A site made mostly of loops asks a binder to satisfy exposed backbone groups while also covering the side chains between them. On CSEP0027, a putative effector protein from Blumeria, those side chains included tryptophans, tyrosines and a glutamate, so a nanobody had to combine hydrogen bonding, nonpolar contact and charge pairing. Nothing was assayed: all structures and effects on binding were computed predictions.

Target sequence: MKLFTVASTIAAFSLLNQVDANAEYRCPGNTFTAHYIHTVAAYAWRIELYTHGEYPHVAQLAPQSSEHGPARQFPLLLASQIWQGGSYHHVVISNQARTVLEVYEWRNNTWEFCRGTNI

Starting nanobody: EVQLVESGGGLVQPGRSLTLSCAASGFTSIFYSDGWYRQAPGKQRELVAAIGLVTTYYADSVKGRFTISRDNAKNSIYLQMNSLRPEDTALYYCARRVTYPGSPPLKYWGQGTQVTVSS

The two are predicted to dock like this:
């Protein structure tokens, strides 16, 4: 009996990703909803490192947060889909507890921090 | 030419310690992460530890016993292995993942160093 399991997974995922509807991450060239960012971060912590196109990755950037501990990096897409490979110009950096949840945009040959609003 | 060269493997008794070293040369990107993998005979290569800029990952089987570190001045990556067990016997590989936006991550391997833990 698998139907119950699928429905439970979807509902739990939705509840775990509840965020302020006005929360967003503003990059110099684009803006992401906090809901999308939390969805990708949750995905990046649900699957094993490097098993999805060499992602999730251990964080290659130092987070702005002073919190230490394991953090993962995963690509973001402007279409707000889970990255499946190919080009990307944004990443989310997160720890499991989400006390680190940061977005970066690739600009001018560096990763630039994106400002969180209502987060 | 990029190169990763491992050293420090050997034969040791259970409960003892070893330090593995990996010298990296020829890399020009500053956006990378490093890892140690191991492969026992007849088994798949498995991720043991990884290090990004300031964050780390450890496989459950080695947590509390192994420590990964990096010395950027020496271009070297280390794996301190304490409380070694027979199950840690494997060929250990250093790996570097270099990212560049718009492209998939590039992965480079060393040739490996043998660690044998037996009475």
């Amino acid at each position: 009996m698998k139907l119950f399991t699928v429905a439970s997974t979807i509902a739990a995922f939705s509840l775990l990703n509840q965020v302020d509807a006005n929360a967003e991450y503003r990059c110099p060239g684009n803006t992401f909803t906090a809901h999308y960012i939390h969805t990708v971060a949750a995905y990046a912590w649900r699957i094993e490192l490097y098993t999805h196109g060499e992602y999730p990755h251990v964080a290659q950037l130092a987070p702005q947060s002073s919190e230490h501990g394991p953090a993962r990096q995963f690509p973001l897409l402007l279409a707000s889909q889970i990255w499946q490979g190919g080009s990307y110009h944004h990443v989310v950096i997160s720890n499991q507890a989400r006390t680190v949840l940061e977005v970066y945009e690739w600009r001018n040959n560096t990763w630039e921090f994106c400002r969180g609003t209502n987060i | 030419e990029v190169q990763l060269v491992e050293s420090g493997g050997g034969l040791v008794q259970p409960g003892r310690s070893l330090t593995l070293s990996c010298a990296a040369s020829g890399f020009t990107s500053i956006f990378y992460s490093d890892g140690w993998y191991r492969q026992a005979p007849g088994k798949q290569r498995e991720l043991v530890a990884a290090i990004g800029l300031v964050t780390t990952y450890y496989a459950d089987s080695v947590k509390g016993r192994f420590t990964i570190s990096r010395d950027n001045a020496k271009n070297s990556i280390y794996l301190q292995m304490n409380s070694l067990r027979p199950e840690d016997t494997a060929l250990y590989y250093c790996a570097r993942r270099v990212t560049y936006p718009g492209s998939p991550p590039l992965k480079y391997w060393g040739q490996g160093t043998q660690v044998t833990v037996s009475s």

Residues are numbered sequentially along each chain, without an antibody numbering scheme. At the start, binder F31 and P101 lay against target W106 and W111, binder R97 and K107 paired with target E54, and CDR2 ran beside target A59 to A62. Each trial was made on the working design, the best variant up to that point.

## Trial 1: T99->F

Binder T99, in CDR3, rested against target Q60 and hydrogen-bonded to it. In simulations of the complex, the T99->F variant was predicted to bind less favorably than the starting design, which was retained. No reliable pose emerged, although phenylalanine's bulk and lack of a hydroxyl may have suited this setting poorly.

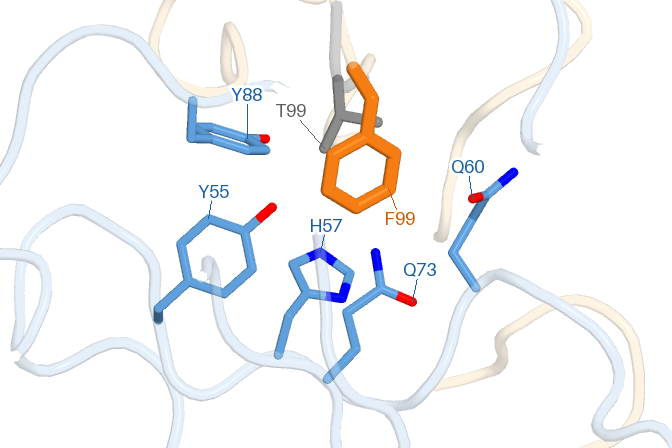
T99->F near target Y55, H57 and Q60, with the old side chain gray, the new one orange and target residues blue. Each close-up shows one of several predicted models, with close polar atoms joined by dashes; the text goes by what most predictions agree on, which may be fewer bonds.

## Trial 2: Y32->L

Binder Y32, in CDR1, only grazed target Q60. According to the prediction, the Y32->L variant bound far worse than the working design. It could not be placed with confidence, and so slight an original contact did not explain the loss.

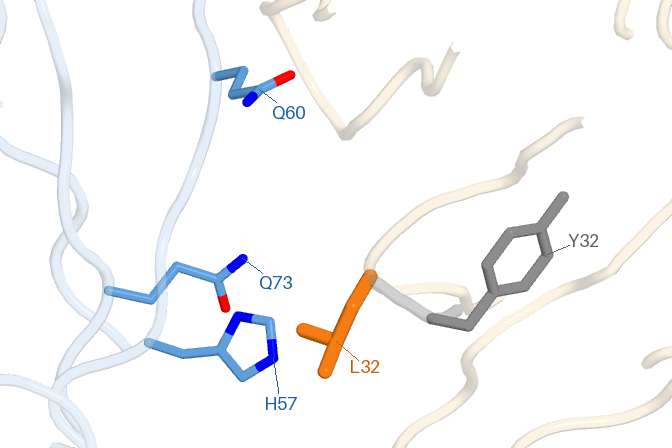
Y32->L beside target H57, Q60 and Q73.

## Trial 3: F31->H/R97->N

Binder F31 lay against target L61, W106 and W111, while binder R97 touched target Y50 and H57 and formed a salt bridge with E54. Our model estimated that F31->H/R97->N left binding about the same, and the pair was not kept.

H31 retained only target W106. N97 touched target Y50, hydrogen-bonded to E54 and made a backbone hydrogen bond to Q60, while binder S33 switched its hydrogen bonding from target H57 to Y50 and Q60. New polar contacts may have offset the lost packing and charge pairing.

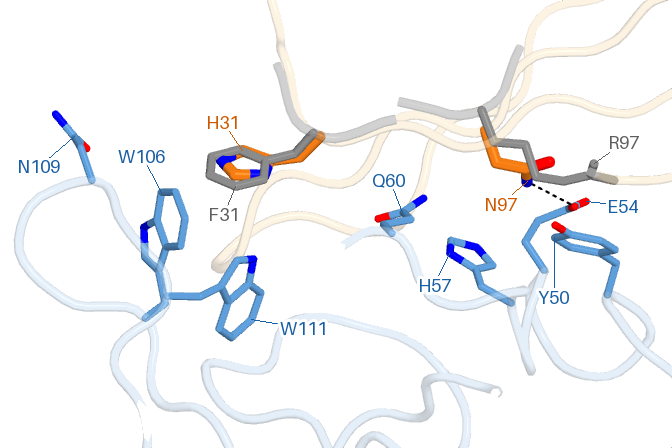
F31->H/R97->N among target Y50, E54, Q60, W106 and W111.

## Trial 4: I30->R

Binder I30, in CDR1, had no lasting contact with the target. Predicted affinity following I30->R turned out higher, and this variant became the working design.

R30 hydrogen-bonded to the backbone of target N109, though the backbone bond between binder G102 and target Y88 was lost. Arginine's long side chain, tipped with hydrogen-bond donors, probably reached a partner that isoleucine could not use.

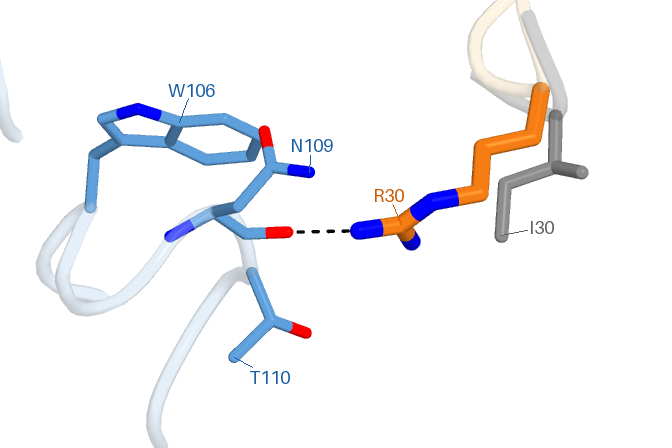
I30->R near target W106, N109 and T110.

## Trial 5: Y100->R

Binder Y100, in CDR3, brushed target Y88. In simulations, the Y100->R variant was predicted to bind about as favorably as the working design and was not adopted. R100 touched Y88 just as lightly, and binder T55 lost its packing against target A71. Position 100 seemed to contribute little in this background.

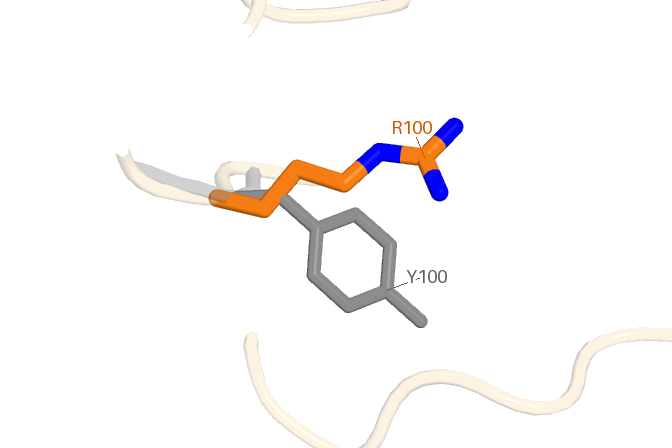
Y100->R, with no target residue near enough to be drawn.

## Trial 6: F31->G/P105->M

Binder F31 covered target L61, W106 and W111, and binder P105, in CDR3, met target E54 and Y55. The prediction had the F31->G/P105->M variant binding far worse than the working design.

G31 only skimmed target Q60 and L61, whereas M105 kept proline's partners and added H57 and Q60. Binder R30 also lost its bond to target N109. Removing a ring from the tryptophans was a plausible cost, but the two mutations were not separated.

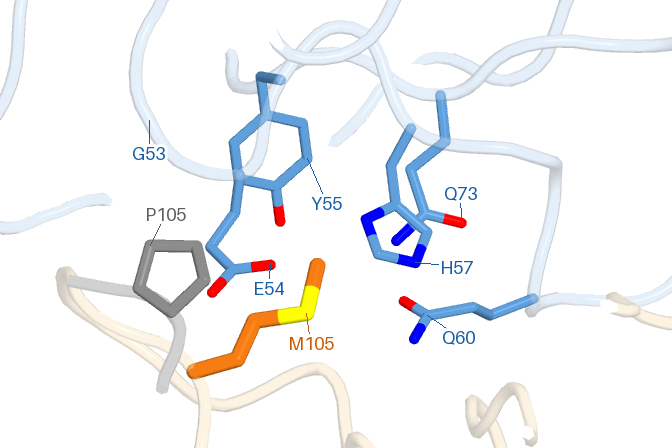
P105->M beside target E54, Y55, H57 and Q60.

## Trial 7: F31->I/Y57->R

Binder F31 sat on target L61 and the tryptophan pair, and binder Y57, in CDR2, leaned on target L49. Our model estimated that F31->I/Y57->R greatly diminished binding. No dependable pose was found. Both mutations took aromatic rings away from nonpolar partners, and either could have been responsible.

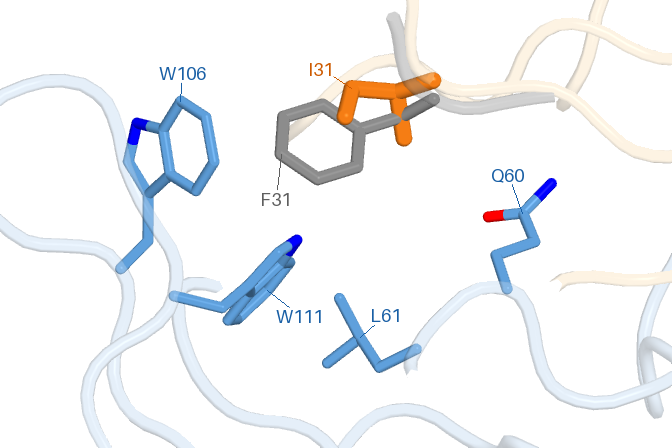
F31->I overlaid on the working design's pose, near target L61, W106 and W111.

## Trial 8: T99->F

With R30 now in the binder, T99 touched target H57 and Q60 and hydrogen-bonded to Q60. Computed affinity following T99->F turned out far lower than that of the working design.

F99 reached target Y55, Q60, Y88, V91 and W111, but threonine's hydrogen bond disappeared, as did the backbone bond between binder L53 and target A59. Binder R30 moved from target N109 to T110. Accommodating the ring here may have pulled other parts of the interface out of register.

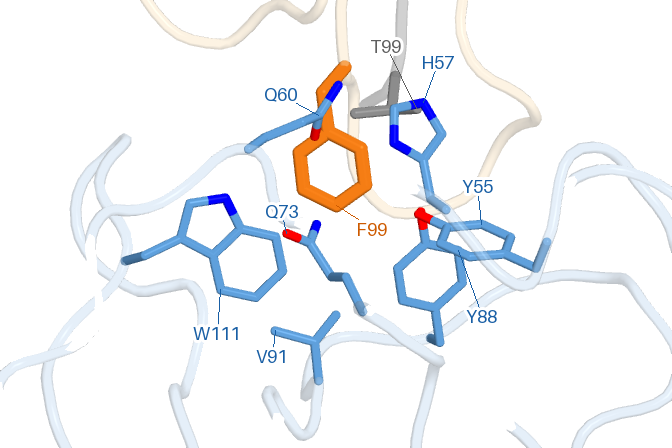
T99->F among target Y55, Q60, Y88, V91 and W111.

## Trial 9: Y32->T/P101->L

Binder Y32 made a glancing contact with target Q60, while binder P101, in CDR3, rested on target W106 and W111. In simulations, the Y32->T/P101->L variant was predicted to bind far less favorably than the working design, and its placement was uncertain. Proline both restrains a loop and fits well against aromatic faces, so its loss may have mattered, but the change at position 32 could also have accounted for the result.

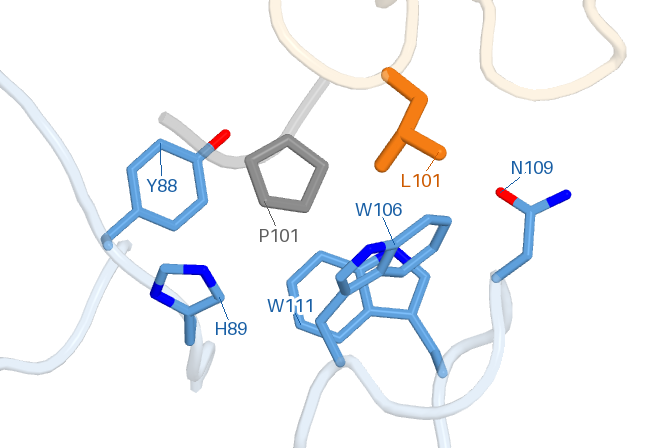
P101->L overlaid on the working design's pose, near target Y88, W106 and W111.

## Trial 10: R97->P

Binder R97, in CDR3, lay along target Y50 and H57 and paired with E54. According to the prediction, the R97->P variant bound far worse than the working design. It gave no trustworthy pose. Proline lacks arginine's charge and the hydrogen-bonding side chain that asparagine had offered, and it may also have distorted the base of the loop.

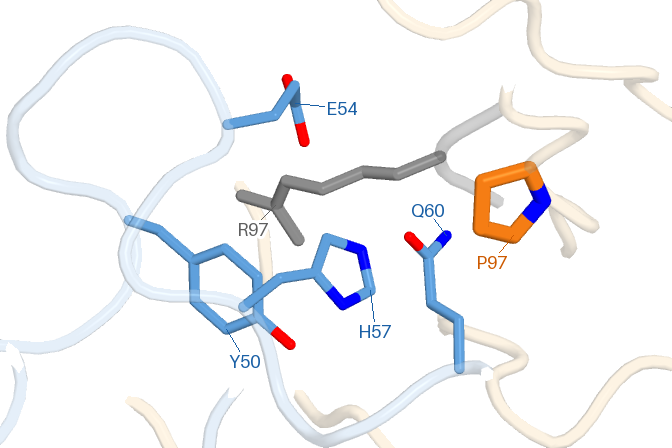
R97->P near target Y50, E54, H57 and Q60.

## Trial 11: T99->Y

Binder T99 still contacted target H57 and hydrogen-bonded to Q60. Our model estimated that T99->Y diminished binding.

Y99 touched target Y55, H57 and Q60 without that hydrogen bond, and binder R97 lost contact with H57. As with phenylalanine in this background, a larger surface apparently did not repay the disturbance to existing contacts.

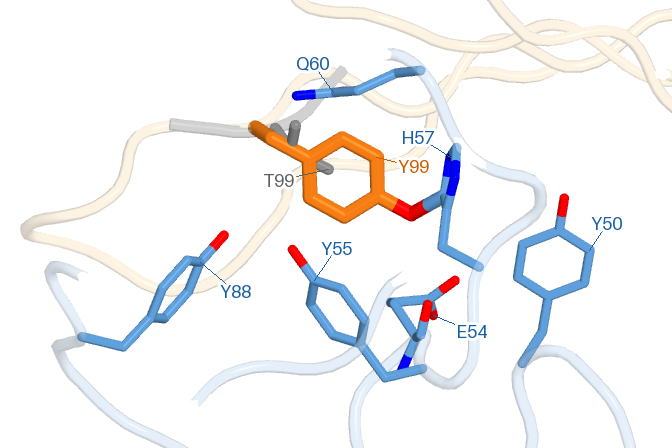
T99->Y beside target Y55, H57 and Q60.

## Trial 12: L53->G/T55->S

In CDR2, binder L53 touched target L61 and A62 and shared a backbone hydrogen bond with A59. Binder T55 met target V58, A59 and A71 and hydrogen-bonded to the A71 backbone. Predicted affinity following L53->G/T55->S turned out higher, and both mutations joined R30 in the working design.

G53 paired backbone to backbone with target Q60 as well as A59. S55 kept the bond to target A71 and lay against P70 and A71. Smaller side chains may have let the main chains fit together more closely, though neither mutation could be credited alone.

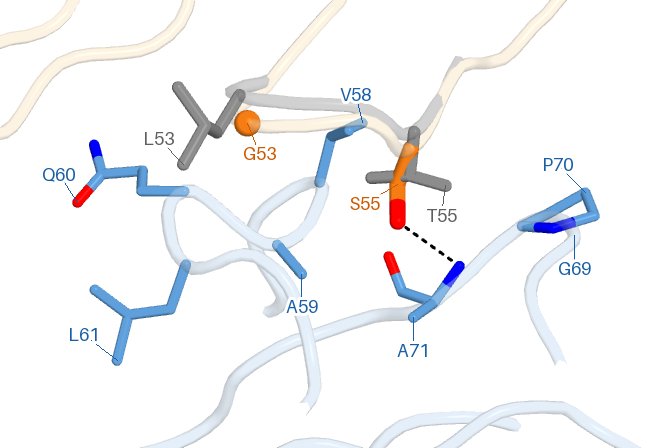
L53->G/T55->S along target A59, Q60, P70 and A71.

## Trial 13: S33->H

Binder S33, in CDR1, hydrogen-bonded to target H57. In simulations, the S33->H variant was predicted to bind more favorably than the working design and replaced it.

H33 nestled against target Y50, H57, V58 and Q60. Binder A50 regained a contact with target V58 lost in the previous trial, while binder R97 and T99 let go of target H57, and binder R30 of target N109. The imidazole ring probably filled space that serine had left open, while remaining polar enough for these neighbors.

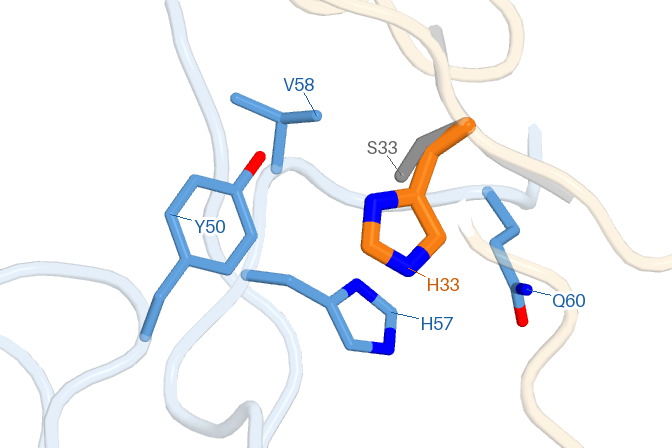
S33->H among target Y50, H57, V58 and Q60.

## Trial 14: S55->G

Binder S55 touched target A71 and hydrogen-bonded to its backbone. The S55->G variant was predicted to bind far worse than the working design, with no well-defined pose. Threonine and serine had both supplied a hydroxyl here, so its removal was a likely cause, perhaps along with added loop flexibility.

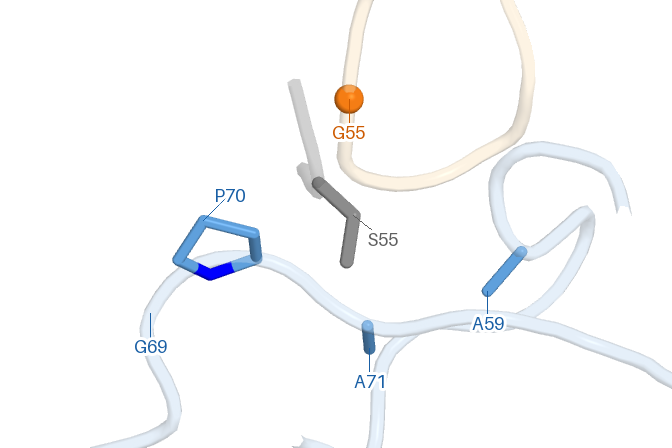
S55->G near target A59, G69, P70 and A71.

## Trial 15: R97->V/Y100->R

Binder R97 contacted target Y50 and paired with E54, and binder Y100 by now rested on target W106. Our model estimated that R97->V/Y100->R diminished binding.

V97 touched target E54 without a salt bridge, and R100 only grazed target Y88. Valine's inability to make a polar contact with E54 was a plausible cause. However, the earlier neutral result for Y100->R predated the W106 contact, so either mutation could have contributed.

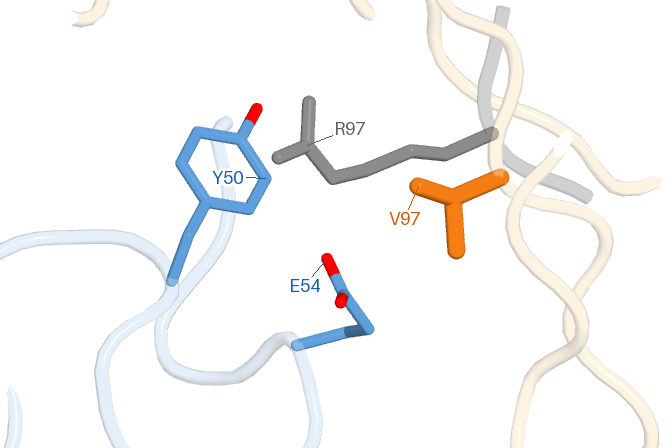
R97->V beside target Y50 and E54.

## Trial 16: P101->Y

Binder P101 was tucked against target Y88, W106 and W111. Modelled affinity following P101->Y turned out far lower, and the complex could not be placed reliably. In keeping with the earlier leucine variant, this suggested that the aromatic cluster suited proline's compact ring, the loop shape it imposed, or both.

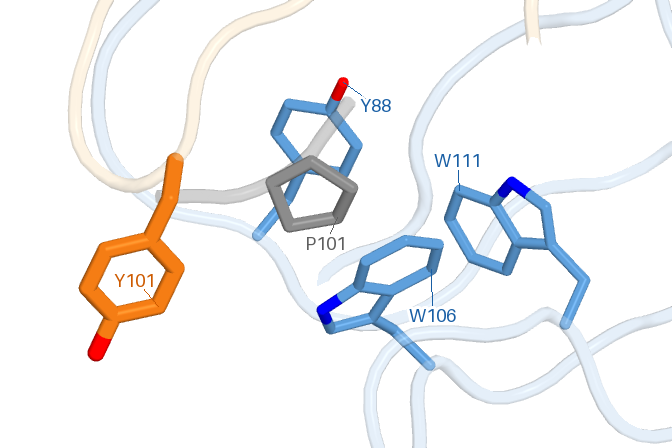
P101->Y overlaid on the working design's pose, near target Y88, W106 and W111.

## Trial 17: Y57->R

Binder Y57 lay against target L49. In simulations, the Y57->R variant was predicted to bind far less favorably than the working design. No convincing pose emerged, but a charged group was probably a poor substitute for a ring beside leucine. This mutation might therefore have explained the loss in trial 7 even without F31->I.

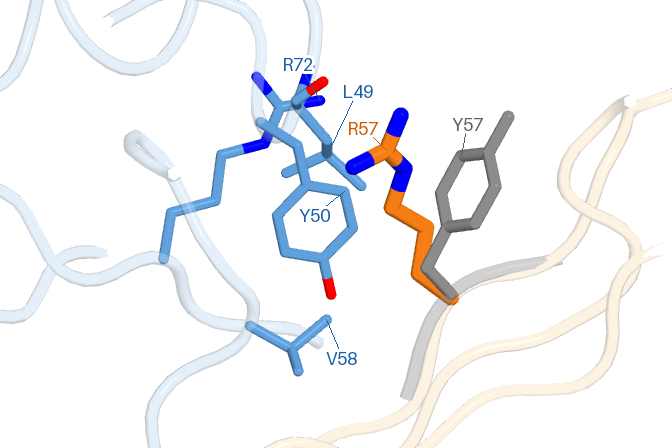
Y57->R near target L49, Y50, V58 and R72.

## Trial 18: Y32->L/T99->F

Binder Y32 brushed target Q60, while binder T99 now touched target Y55 and made a backbone hydrogen bond to Q60. According to the prediction, the Y32->L/T99->F variant bound about as well as the working design, which stayed unchanged.

L32 still brushed target Q60, and F99 met target E54, Y55, H57 and Q60. Each mutation alone had lowered predicted binding in earlier backgrounds. They may have compensated for each other, or the intervening changes at binder positions 33, 53 and 55 may have made them tolerable; the contacts did not settle which.

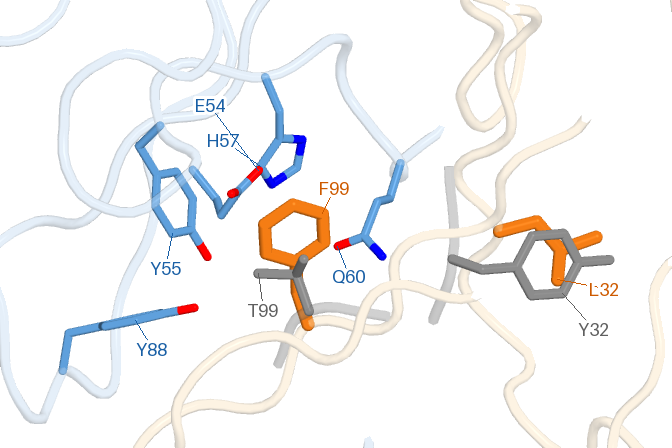
Y32->L/T99->F beside target E54, Y55, H57 and Q60.

## Trial 19: G53->Q/Y100->P

Binder G53 paired with the backbone of target A59 and Q60, and binder Y100 touched target W106. Our model estimated that G53->Q/Y100->P sharply diminished binding, leaving the pose unresolved. Glutamine may have hindered the backbone pairing, or proline may have bent CDR3 away from the tryptophans.

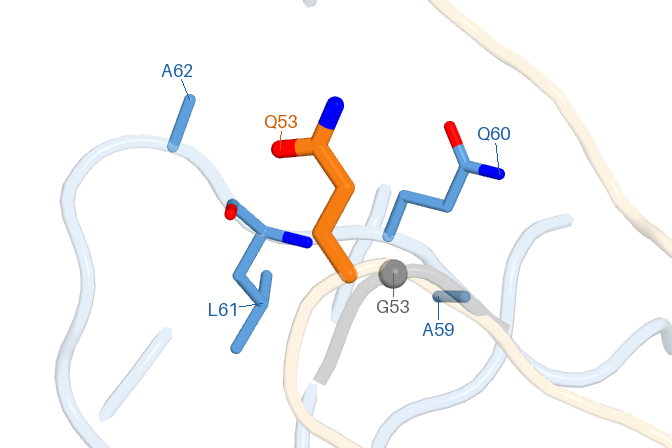
G53->Q near target A59, Q60, L61 and A62.

## The resulting design

The best design overall came from trial 13 and carried I30->R/S33->H/L53->G/T55->S. It was predicted to bind far better than the start, with a confidently modelled interface.

Final nanobody: EVQLVESGGGLVQPGRSLTLSCAASGFTSRFYHDGWYRQAPGKQRELVAAIGGVSTYYADSVKGRFTISRDNAKNSIYLQMNSLRPEDTALYYCARRVTYPGSPPLKYWGQGTQVTVSS

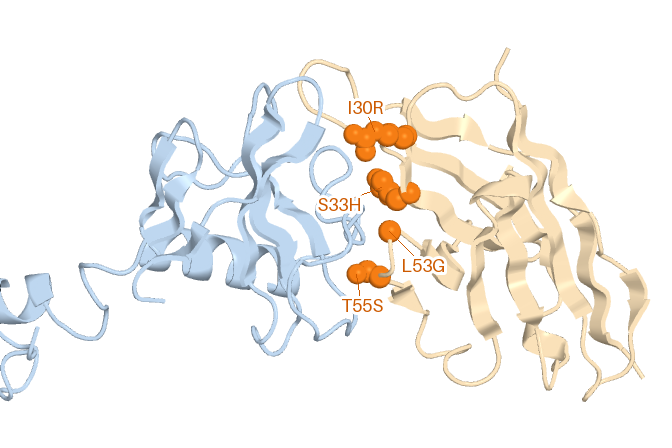
The whole final complex, with the target pale blue, the binder pale orange and side chains that differ from the start as orange spheres.

Around target W106 and W111, the predictions favored rings on the binder: proline at 101 and phenylalanine at 31, where histidine was tolerated alongside R97->N. Nearby, they favored a long hydrogen-bond donor at binder position 30, whose arginine ended up bonded to target T110.

Along target A59, Q60 and A71, they favored small CDR2 residues, with glycine at 53 for backbone pairing together with serine at 55 for its hydroxyl. More bulk was preferred at binder position 33, where histidine met target Y50, H57, V58 and Q60, and tyrosine at 57 suited target L49. Target E54 was best served by a positive or hydrogen-bonding side chain at binder position 97, accompanied by K107, which was never varied.

The predictions argued against glycine at binder position 55, arginine at 57, proline at 97 and bulky replacements at 101. Replacing binder Y32 or placing an aromatic ring at 99 never improved predicted binding, and these changes were tolerated only together, in the final background.